Biochemist: A methionine on the target, the Tir chaperone CesT from an unclassified Variovorax, meets all three CDRs of this nanobody.

The target sequence is MNQEHFKEICEATAFALGHEPLLDDGRYSFSIDNVEVVLAFDATHDPDSIACYIDLGVVSPDDKARVCEQLLELNLKEHSAYGGGYAFDIGMSRAIFCTHLLDADVLDGEYIADALRTHVENTEAARRMVADPLDCEASPLEEGGDLFMAAMA

The starting nanobody is QVQLQESGGGLVQAGDSLRLSCTTSGSSLDRYLMGWFRQAPGEEREFGASINDAGITNYADSVKGRFTISRDNAKNTVYLQMNSLKAEDTAVYYCAARFAFLPLPNGDFEYWGQGTQVTVSS

In silico complex, binder last:
């Protein structure tokens, strides 16, 4: 896959999502249910995949340690389930979900749009945790009362 | 595609203040992590300050409390206000930019200005 093919795929994906393509510096951004998703392509180091980043939100400095511990726990529980991982971008002070779309040059815009919607849906619990981390920390783990933990399992 | 141009450097006395500016062209700042780095003669380039798209700032310990980074997205400009300057602040100061929402394995900034000289005499 090359940069021109990446551009065509991203434009087809934007059409399938009902968006205008948003291009900034060779990267394409999409908004799905008010969640920012970024696709990027590195023809030199990773010519067979598209990098996919899903925004989980800004983390205040006061919450950083707690949020990062919970993101690492999610990585353990969801080990290889979605082909990606939770991460923290220190410079942006943001939690993100990082994954890749493999064999993207044989995929169409509808398939990619559905994959992005699925990733946004599957990361909703993580986004809630980032937005309100004290809620997860303030209660003892109670099997019958914690829907968040049940959804994560 | 992003081009960065620093200005505001010069020769000052210890204890003085100086404000650096970095203007961008080719893209708006509102999607970028912006930073200031510096390099003294014979030394490695070092981090000074950064400001993200949400306005959250970070500072190296050596400048914390003396330097303030700010941004004006309407003017495509990032500022570094340097107060209480010391001789050890003498360096070439570089503006740098990194696209938001793209975590690089090494955290590198993608775009760099040409630098502006700051010289602090005692």
């Amino acid at each position: 896959m090359n940069q021109e093919h990446f551009k065509e795929i991203c434009e087809a994906t934007a059409f399938a999502l009902g968006h205008e393509p948003l291009l900034d510096d060779g990267r394409y951004s999409f908004s799905i249910d008010n969640v920012e998703v970024v696709l990027a392509f590195d023809a030199t180091h990773d010519p067979d995949s598209i990098a996919c980043y899903i925004d989980l939100g800004v983390v205040s400095p006061d919450d950083k340690a707690r949020v990062c511990e919970q993101l690492l726990e999610l990585n353990l529980k969801e080990h290889s389930a979605y082909g990606g991982g939770y991460a923290f971008d220190i410079g942006m002070s943001r939690a993100i979900f990082c994954t890749h779309l493999l064999d993207a040059d044989v995929l169409d815009g509808e398939y990619i749009a559905d994959a992005l919607r699925t990733h946004v849906e599957n990361t909703e619990a993580a986004r809630r945790m980032v937005a309100d981390p004290l809620d997860c920390e303030a209660s003892p783990l109670e099997e019958g009362g914690d829907l968040f933990m049940a959804a994560m399992a | 595609q992003v081009q960065l141009q620093e200005s505001g450097g010069g020769l000052v006395q210890a204890g003085d203040s100086l404000r650096l500016s970095c203007t961008t062209s080719g893209s708006s700042l509102d999607r970028y992590l912006m930073g200031w780095f510096r390099q003294a003669p014979g030394e490695e380039r070092e981090f000074g300050a950064s400001i993200n798209d949400a306005g959250i700032t970070n500072y190296a310990d050596s400048v914390k409390g003396r330097f303030t980074i700010s941004r004006d997205n309407a003017k495509n400009t990032v500022y570094l206000q340097m107060n209480s300057l010391k001789a050890e602040d003498t360096a070439v100061y570089y503006c740098a930019a990194r696209f938001a929402f793209l975590p690089l394995p090494n955290g590198d900034f993608e775009y760099w200005g040409q630098g502006t000289q700051v010289t602090v005499s005692s």

Structural biologist: That is M92, numbering each chain sequentially, with no antibody scheme. The site also includes strands bearing charged and hydrophobic side chains. Every structure and outcome here is computed, not measured in an assay.

Biochemist: In the binder's CDR3, F99 rests against target D24 and R27. How should F to H at position 99 rank against the start?

Structural biologist: About level in predicted binding, so the start remains the running best. Histidine keeps only the R27 contact, which suggests a smaller ring suffices.

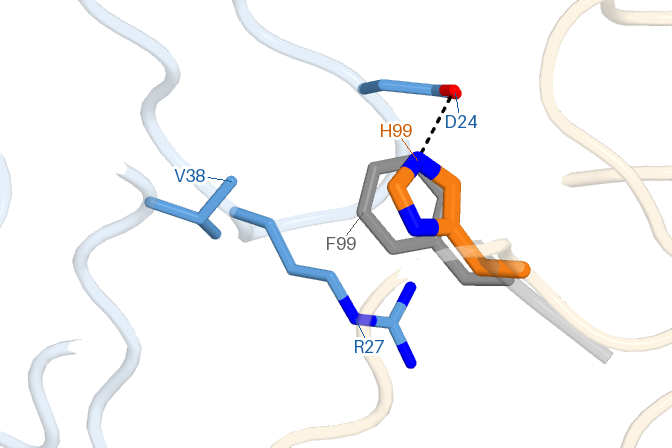
F to H at position 99 near D24, R27 and V38, with the old side chain gray, the new one orange and target residues blue. Each close-up shows one of several predicted models, with close polar atoms joined by dashes; the text goes by what most predictions agree on, which may be fewer bonds.

Biochemist: CDR3's F101 lies across target E36, V38, D55 and R94. Does F to S at position 101 retain less affinity?

Structural biologist: Yes, less is predicted. Serine hydrogen-bonds to E36, but that probably cannot replace the ring's broad coverage.

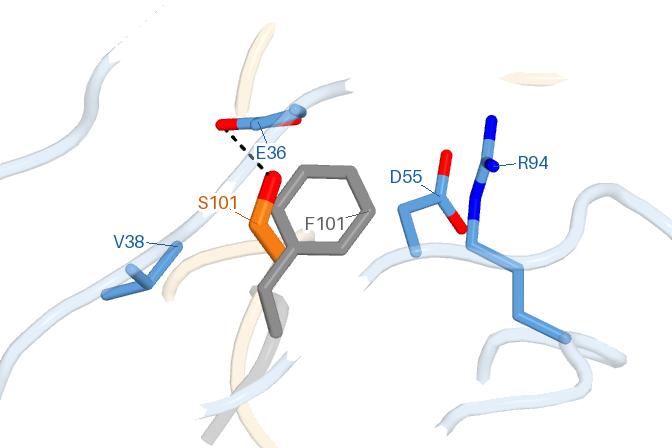
F to S at position 101, with target E36, V38, D55 and R94.

Biochemist: Its neighbor L102 just grazes target R27 and Y53. Does L to M at position 102 sacrifice binding strength?

Structural biologist: No, modelled strength is preserved, and leucine stays. Methionine leans on R27, but exchanging one flexible hydrophobic chain for another apparently matters little.

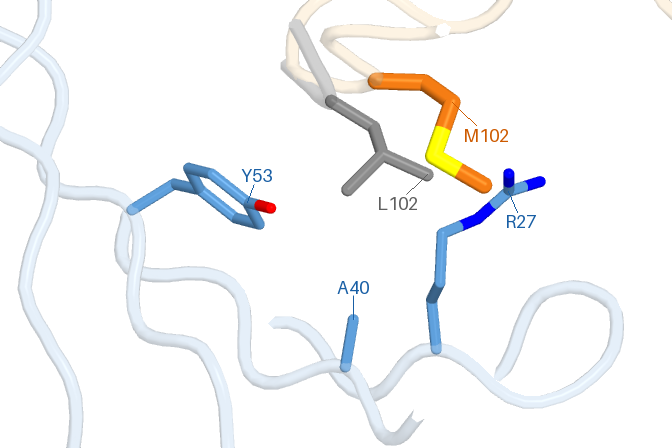
L to M at position 102, with target R27, A40 and Y53.

Biochemist: CDR1's L33 contacts target G91 and M92, while CDR3's Y111 touches and hydrogen-bonds to target D25. Where does L to I at position 33 with Y to F at position 111 rank?

Structural biologist: Far below the running best, with no reliable binding pose predicted. Isoleucine branches closer to the backbone and phenylalanine lacks the hydroxyl, so either or both could be responsible.

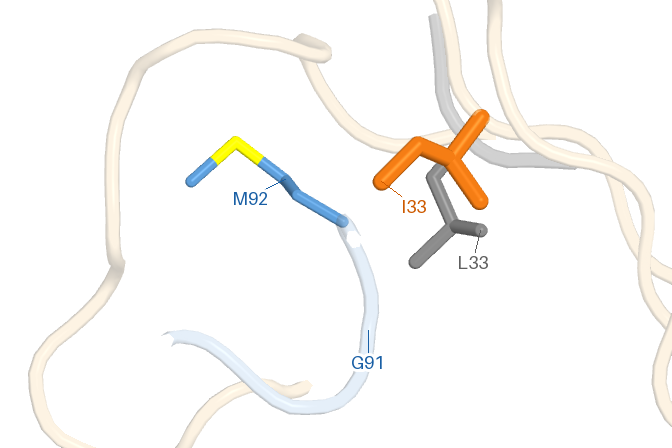
L to I at position 33, with target G91 and M92.

Biochemist: Back at the lightly engaged L102, does L to P at position 102 retain less affinity?

Structural biologist: No, it is predicted to hold more and becomes the running best. The backbone at P102 hydrogen-bonds to target Y53, and binder Y32 gains a bond to target D25. Proline may stiffen CDR3 in a suitable shape, which leucine and methionine would not.

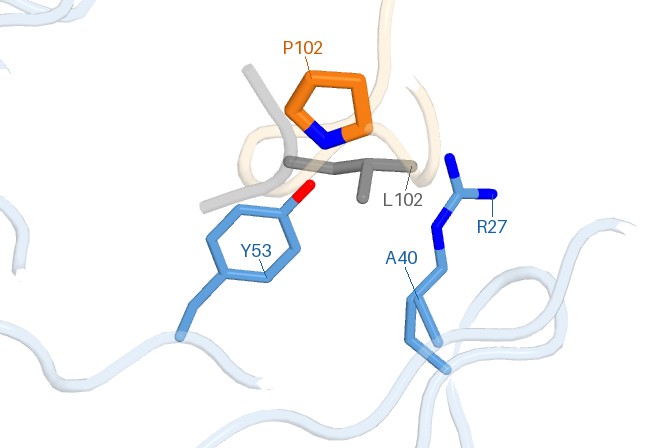
L to P at position 102, with target R27, A40 and Y53.

Biochemist: CDR3's E110 forms a salt bridge with target R27 but sits near the like-charged D25. Does E to A at position 110 sacrifice strength?

Structural biologist: Yes, the predicted loss is large. Alanine makes no lasting contact and the pose shifts. The bridge probably anchors the loop, outweighing any repulsion.

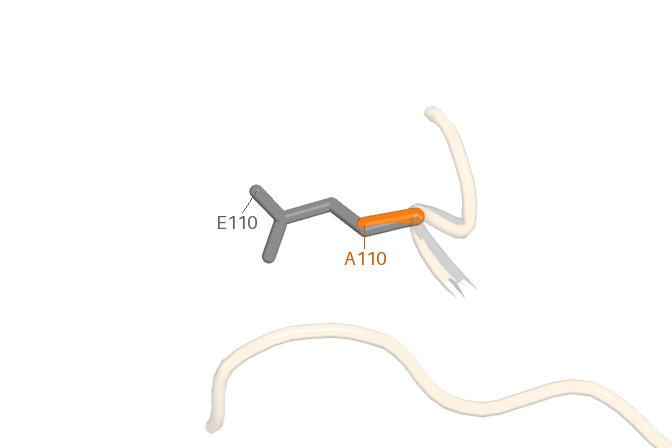
E to A at position 110, with the old binder overlaid on the new pose and no target residue close enough to draw.

Biochemist: F101 now contacts target E36, V38 and Y53, with a backbone hydrogen bond to R27. How does F to Y at position 101 rank?

Structural biologist: Level with the running best in the predictions, so it is not adopted. The ring still meets V38 and Y53, and the backbone bond survives. A new hydrogen bond to E36 brings no clear gain.

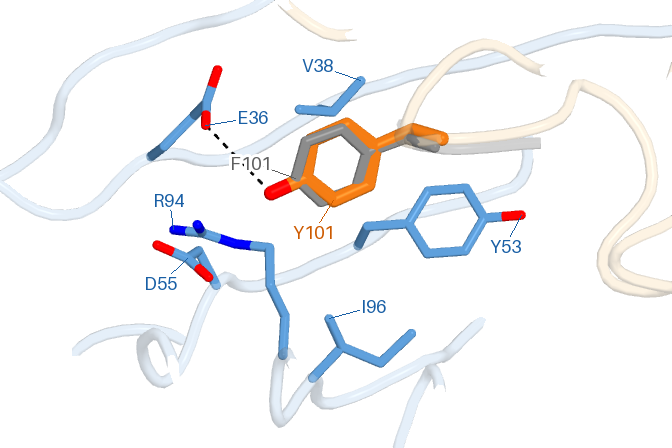
F to Y at position 101, with target E36, V38, Y53 and D55.

Biochemist: Binder P102 and Y111 hydrogen-bond to target Y53 and D25, respectively. Does P to W at position 102 with Y to M at position 111 retain less affinity?

Structural biologist: Yes, far less is expected. The pose moves, tryptophan settles against target R27, and both bonds disappear. Added bulk, lost rigidity or the missing tyrosine could each contribute.

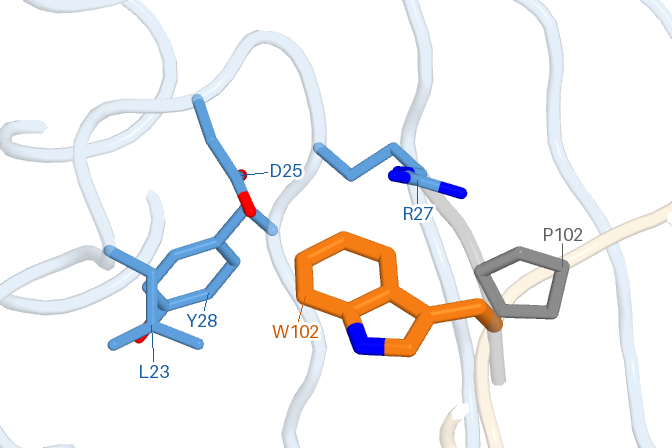
P to W at position 102, with the old binder overlaid on the new pose near target D25, R27 and Y28.

Biochemist: Returning to the binder ring over target E36, V38 and Y53, does F to I at position 101 sacrifice strength?

Structural biologist: Yes, computed strength falls. Isoleucine touches V38, Y53 and D55 but loses E36 and the backbone bond to R27. Taken with serine and tyrosine, this suggests a flat aromatic ring matters more than hydrophobicity alone.

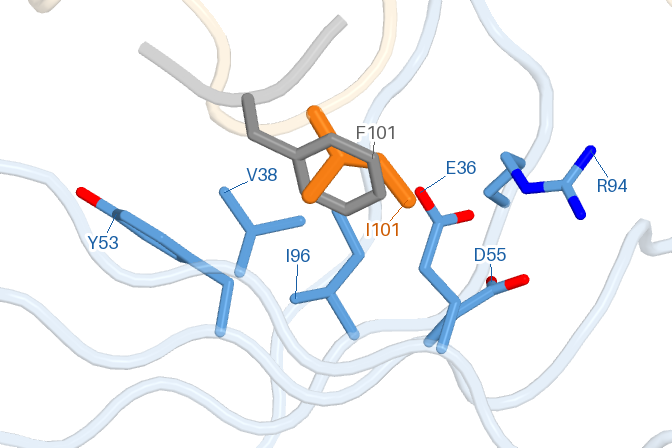
F to I at position 101, with target E36, V38, Y53 and D55.

Biochemist: CDR3's L104 only brushes target D42 and Y53. Where does L to N at position 104 rank?

Structural biologist: Below the running best, by prediction. Asparagine finds no steady partner, and binder Y32 loses target D25. Leucine's faint contacts hardly explain this; it may support the loop's shape.

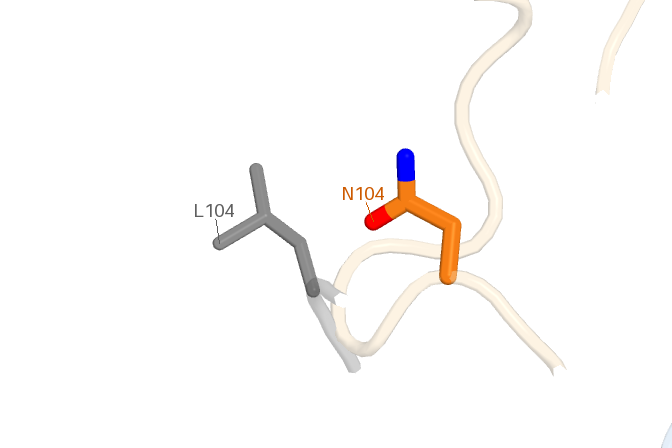
L to N at position 104, with the old binder overlaid on the new pose and no target residue close enough to draw.

Biochemist: CDR3's A100 touches target M92, and F101 covers E36, V38 and Y53. Does A to K at position 100 with F to Y at position 101 retain less affinity?

Structural biologist: No, predicted affinity rises, and both enter the running best. Lysine keeps M92 and forms a salt bridge with E36, despite target R94's positive charge nearby. Tyrosine hydrogen-bonds to E36 and also reaches target D55, R94 and I96. Since tyrosine alone is neutral, lysine probably drives the gain, perhaps with its help.

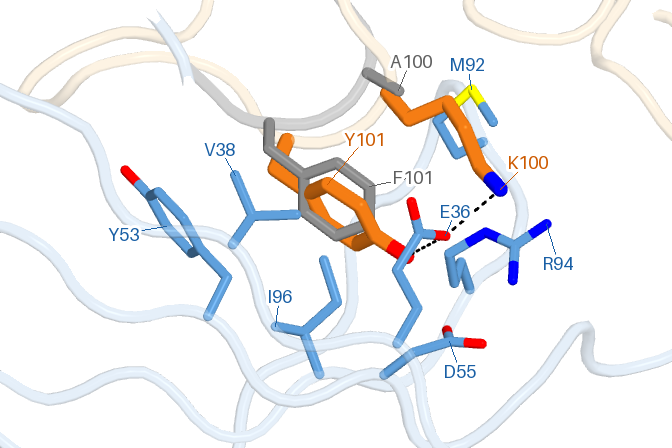
A to K at position 100 and F to Y at position 101, with target E36, V38, M92 and R94.

Biochemist: CDR3's P103 now scarcely meets target R27 and Y53. Does P to T at position 103 sacrifice strength?

Structural biologist: No, modelled strength improves, making this mutant the running best. Threonine hydrogen-bonds to R27 and nestles against it, A40 and Y53, while binder P102 gains contact with target Y53 and I96. A hydroxyl paired with a methyl seems to suit this partly polar patch.

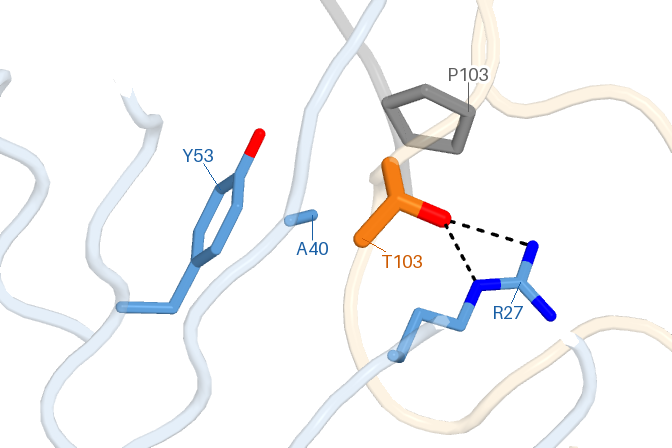
P to T at position 103, with target R27, A40 and Y53.

Biochemist: CDR2's N58 skims target I90 and G91, while P102 has those contacts and its backbone bond. How does N to I at position 58 with P to T at position 102 rank?

Structural biologist: About level in predicted binding, so neither is kept. Isoleucine rests on I90, while T102 has no stable contact. A gain may offset a loss, but the pair cannot show that.

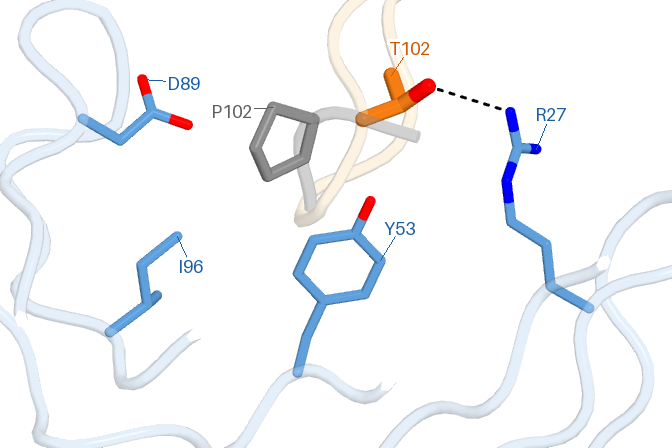
P to T at position 102, with target R27, Y53, D89 and I96.

Biochemist: CDR2's I56 sits against target P61 and S93. Does I to E at position 56 retain less affinity?

Structural biologist: Yes, the prediction is weaker. Glutamate hydrogen-bonds to S93 but gives up P61, whose nonpolar ring probably prefers a hydrophobic neighbor.

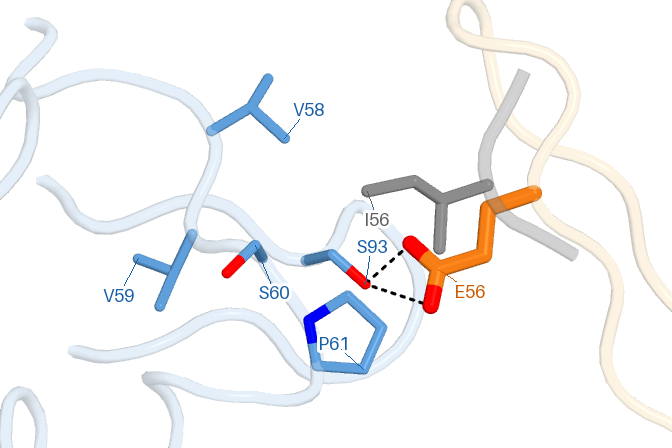
I to E at position 56, with target V58, P61 and S93.

Biochemist: CDR2's N52 touches target M92 and hydrogen-bonds to its backbone. Does N to V at position 52 sacrifice strength?

Structural biologist: Yes, computed strength drops. Valine still touches M92 but its side chain cannot hydrogen-bond, the likely cause.

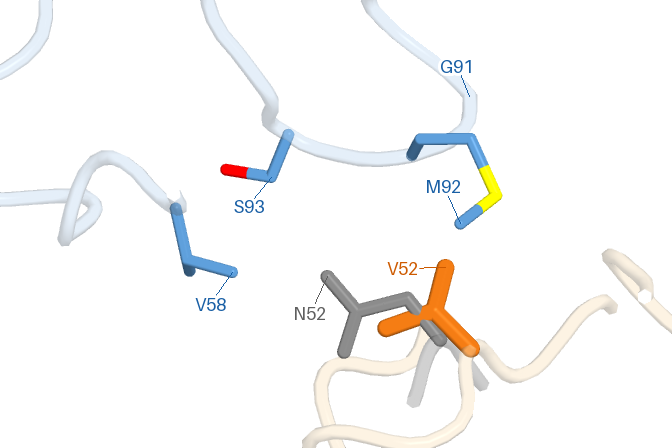
N to V at position 52, with target V58, G91, M92 and S93.

Biochemist: Which design is best overall?

Structural biologist: The mutant carrying K100, Y101, P102 and T103. Its predicted binding ranks far above the start, with a confidently modelled interface.

Its sequence is QVQLQESGGGLVQAGDSLRLSCTTSGSSLDRYLMGWFRQAPGEEREFGASINDAGITNYADSVKGRFTISRDNAKNTVYLQMNSLKAEDTAVYYCAARFKYPTLPNGDFEYWGQGTQVTVSS

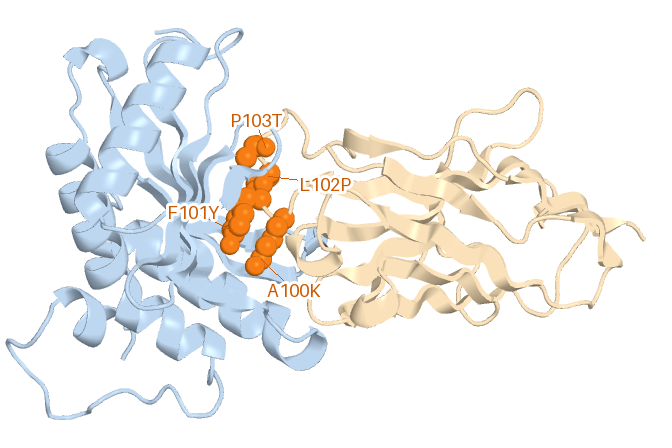
The final complex, with the target pale blue, the binder pale orange and side chains that differ from the start as orange spheres.

Biochemist: What does this target want from a binder?

Structural biologist: The predictions favor a CDR3 fitted to the target's strands: lysine at 100 pairing with E36, an aromatic ring at 101 over V38 and Y53, proline at 102, and threonine at 103 and glutamate at 110 both engaging R27. They also favor leucine at 104 and, in CDR2, asparagine at 52 for the M92 backbone and a hydrophobic residue at 56 beside P61. Binder R31, D53 and R98 add salt bridges, though no substitution tests them.

They disfavor removing the ring at 101, the acid at 110 or the amide at 52, and putting asparagine at 104 or glutamate at 56. Binder L33 and Y111 are safest left alone, although both change only in double mutants.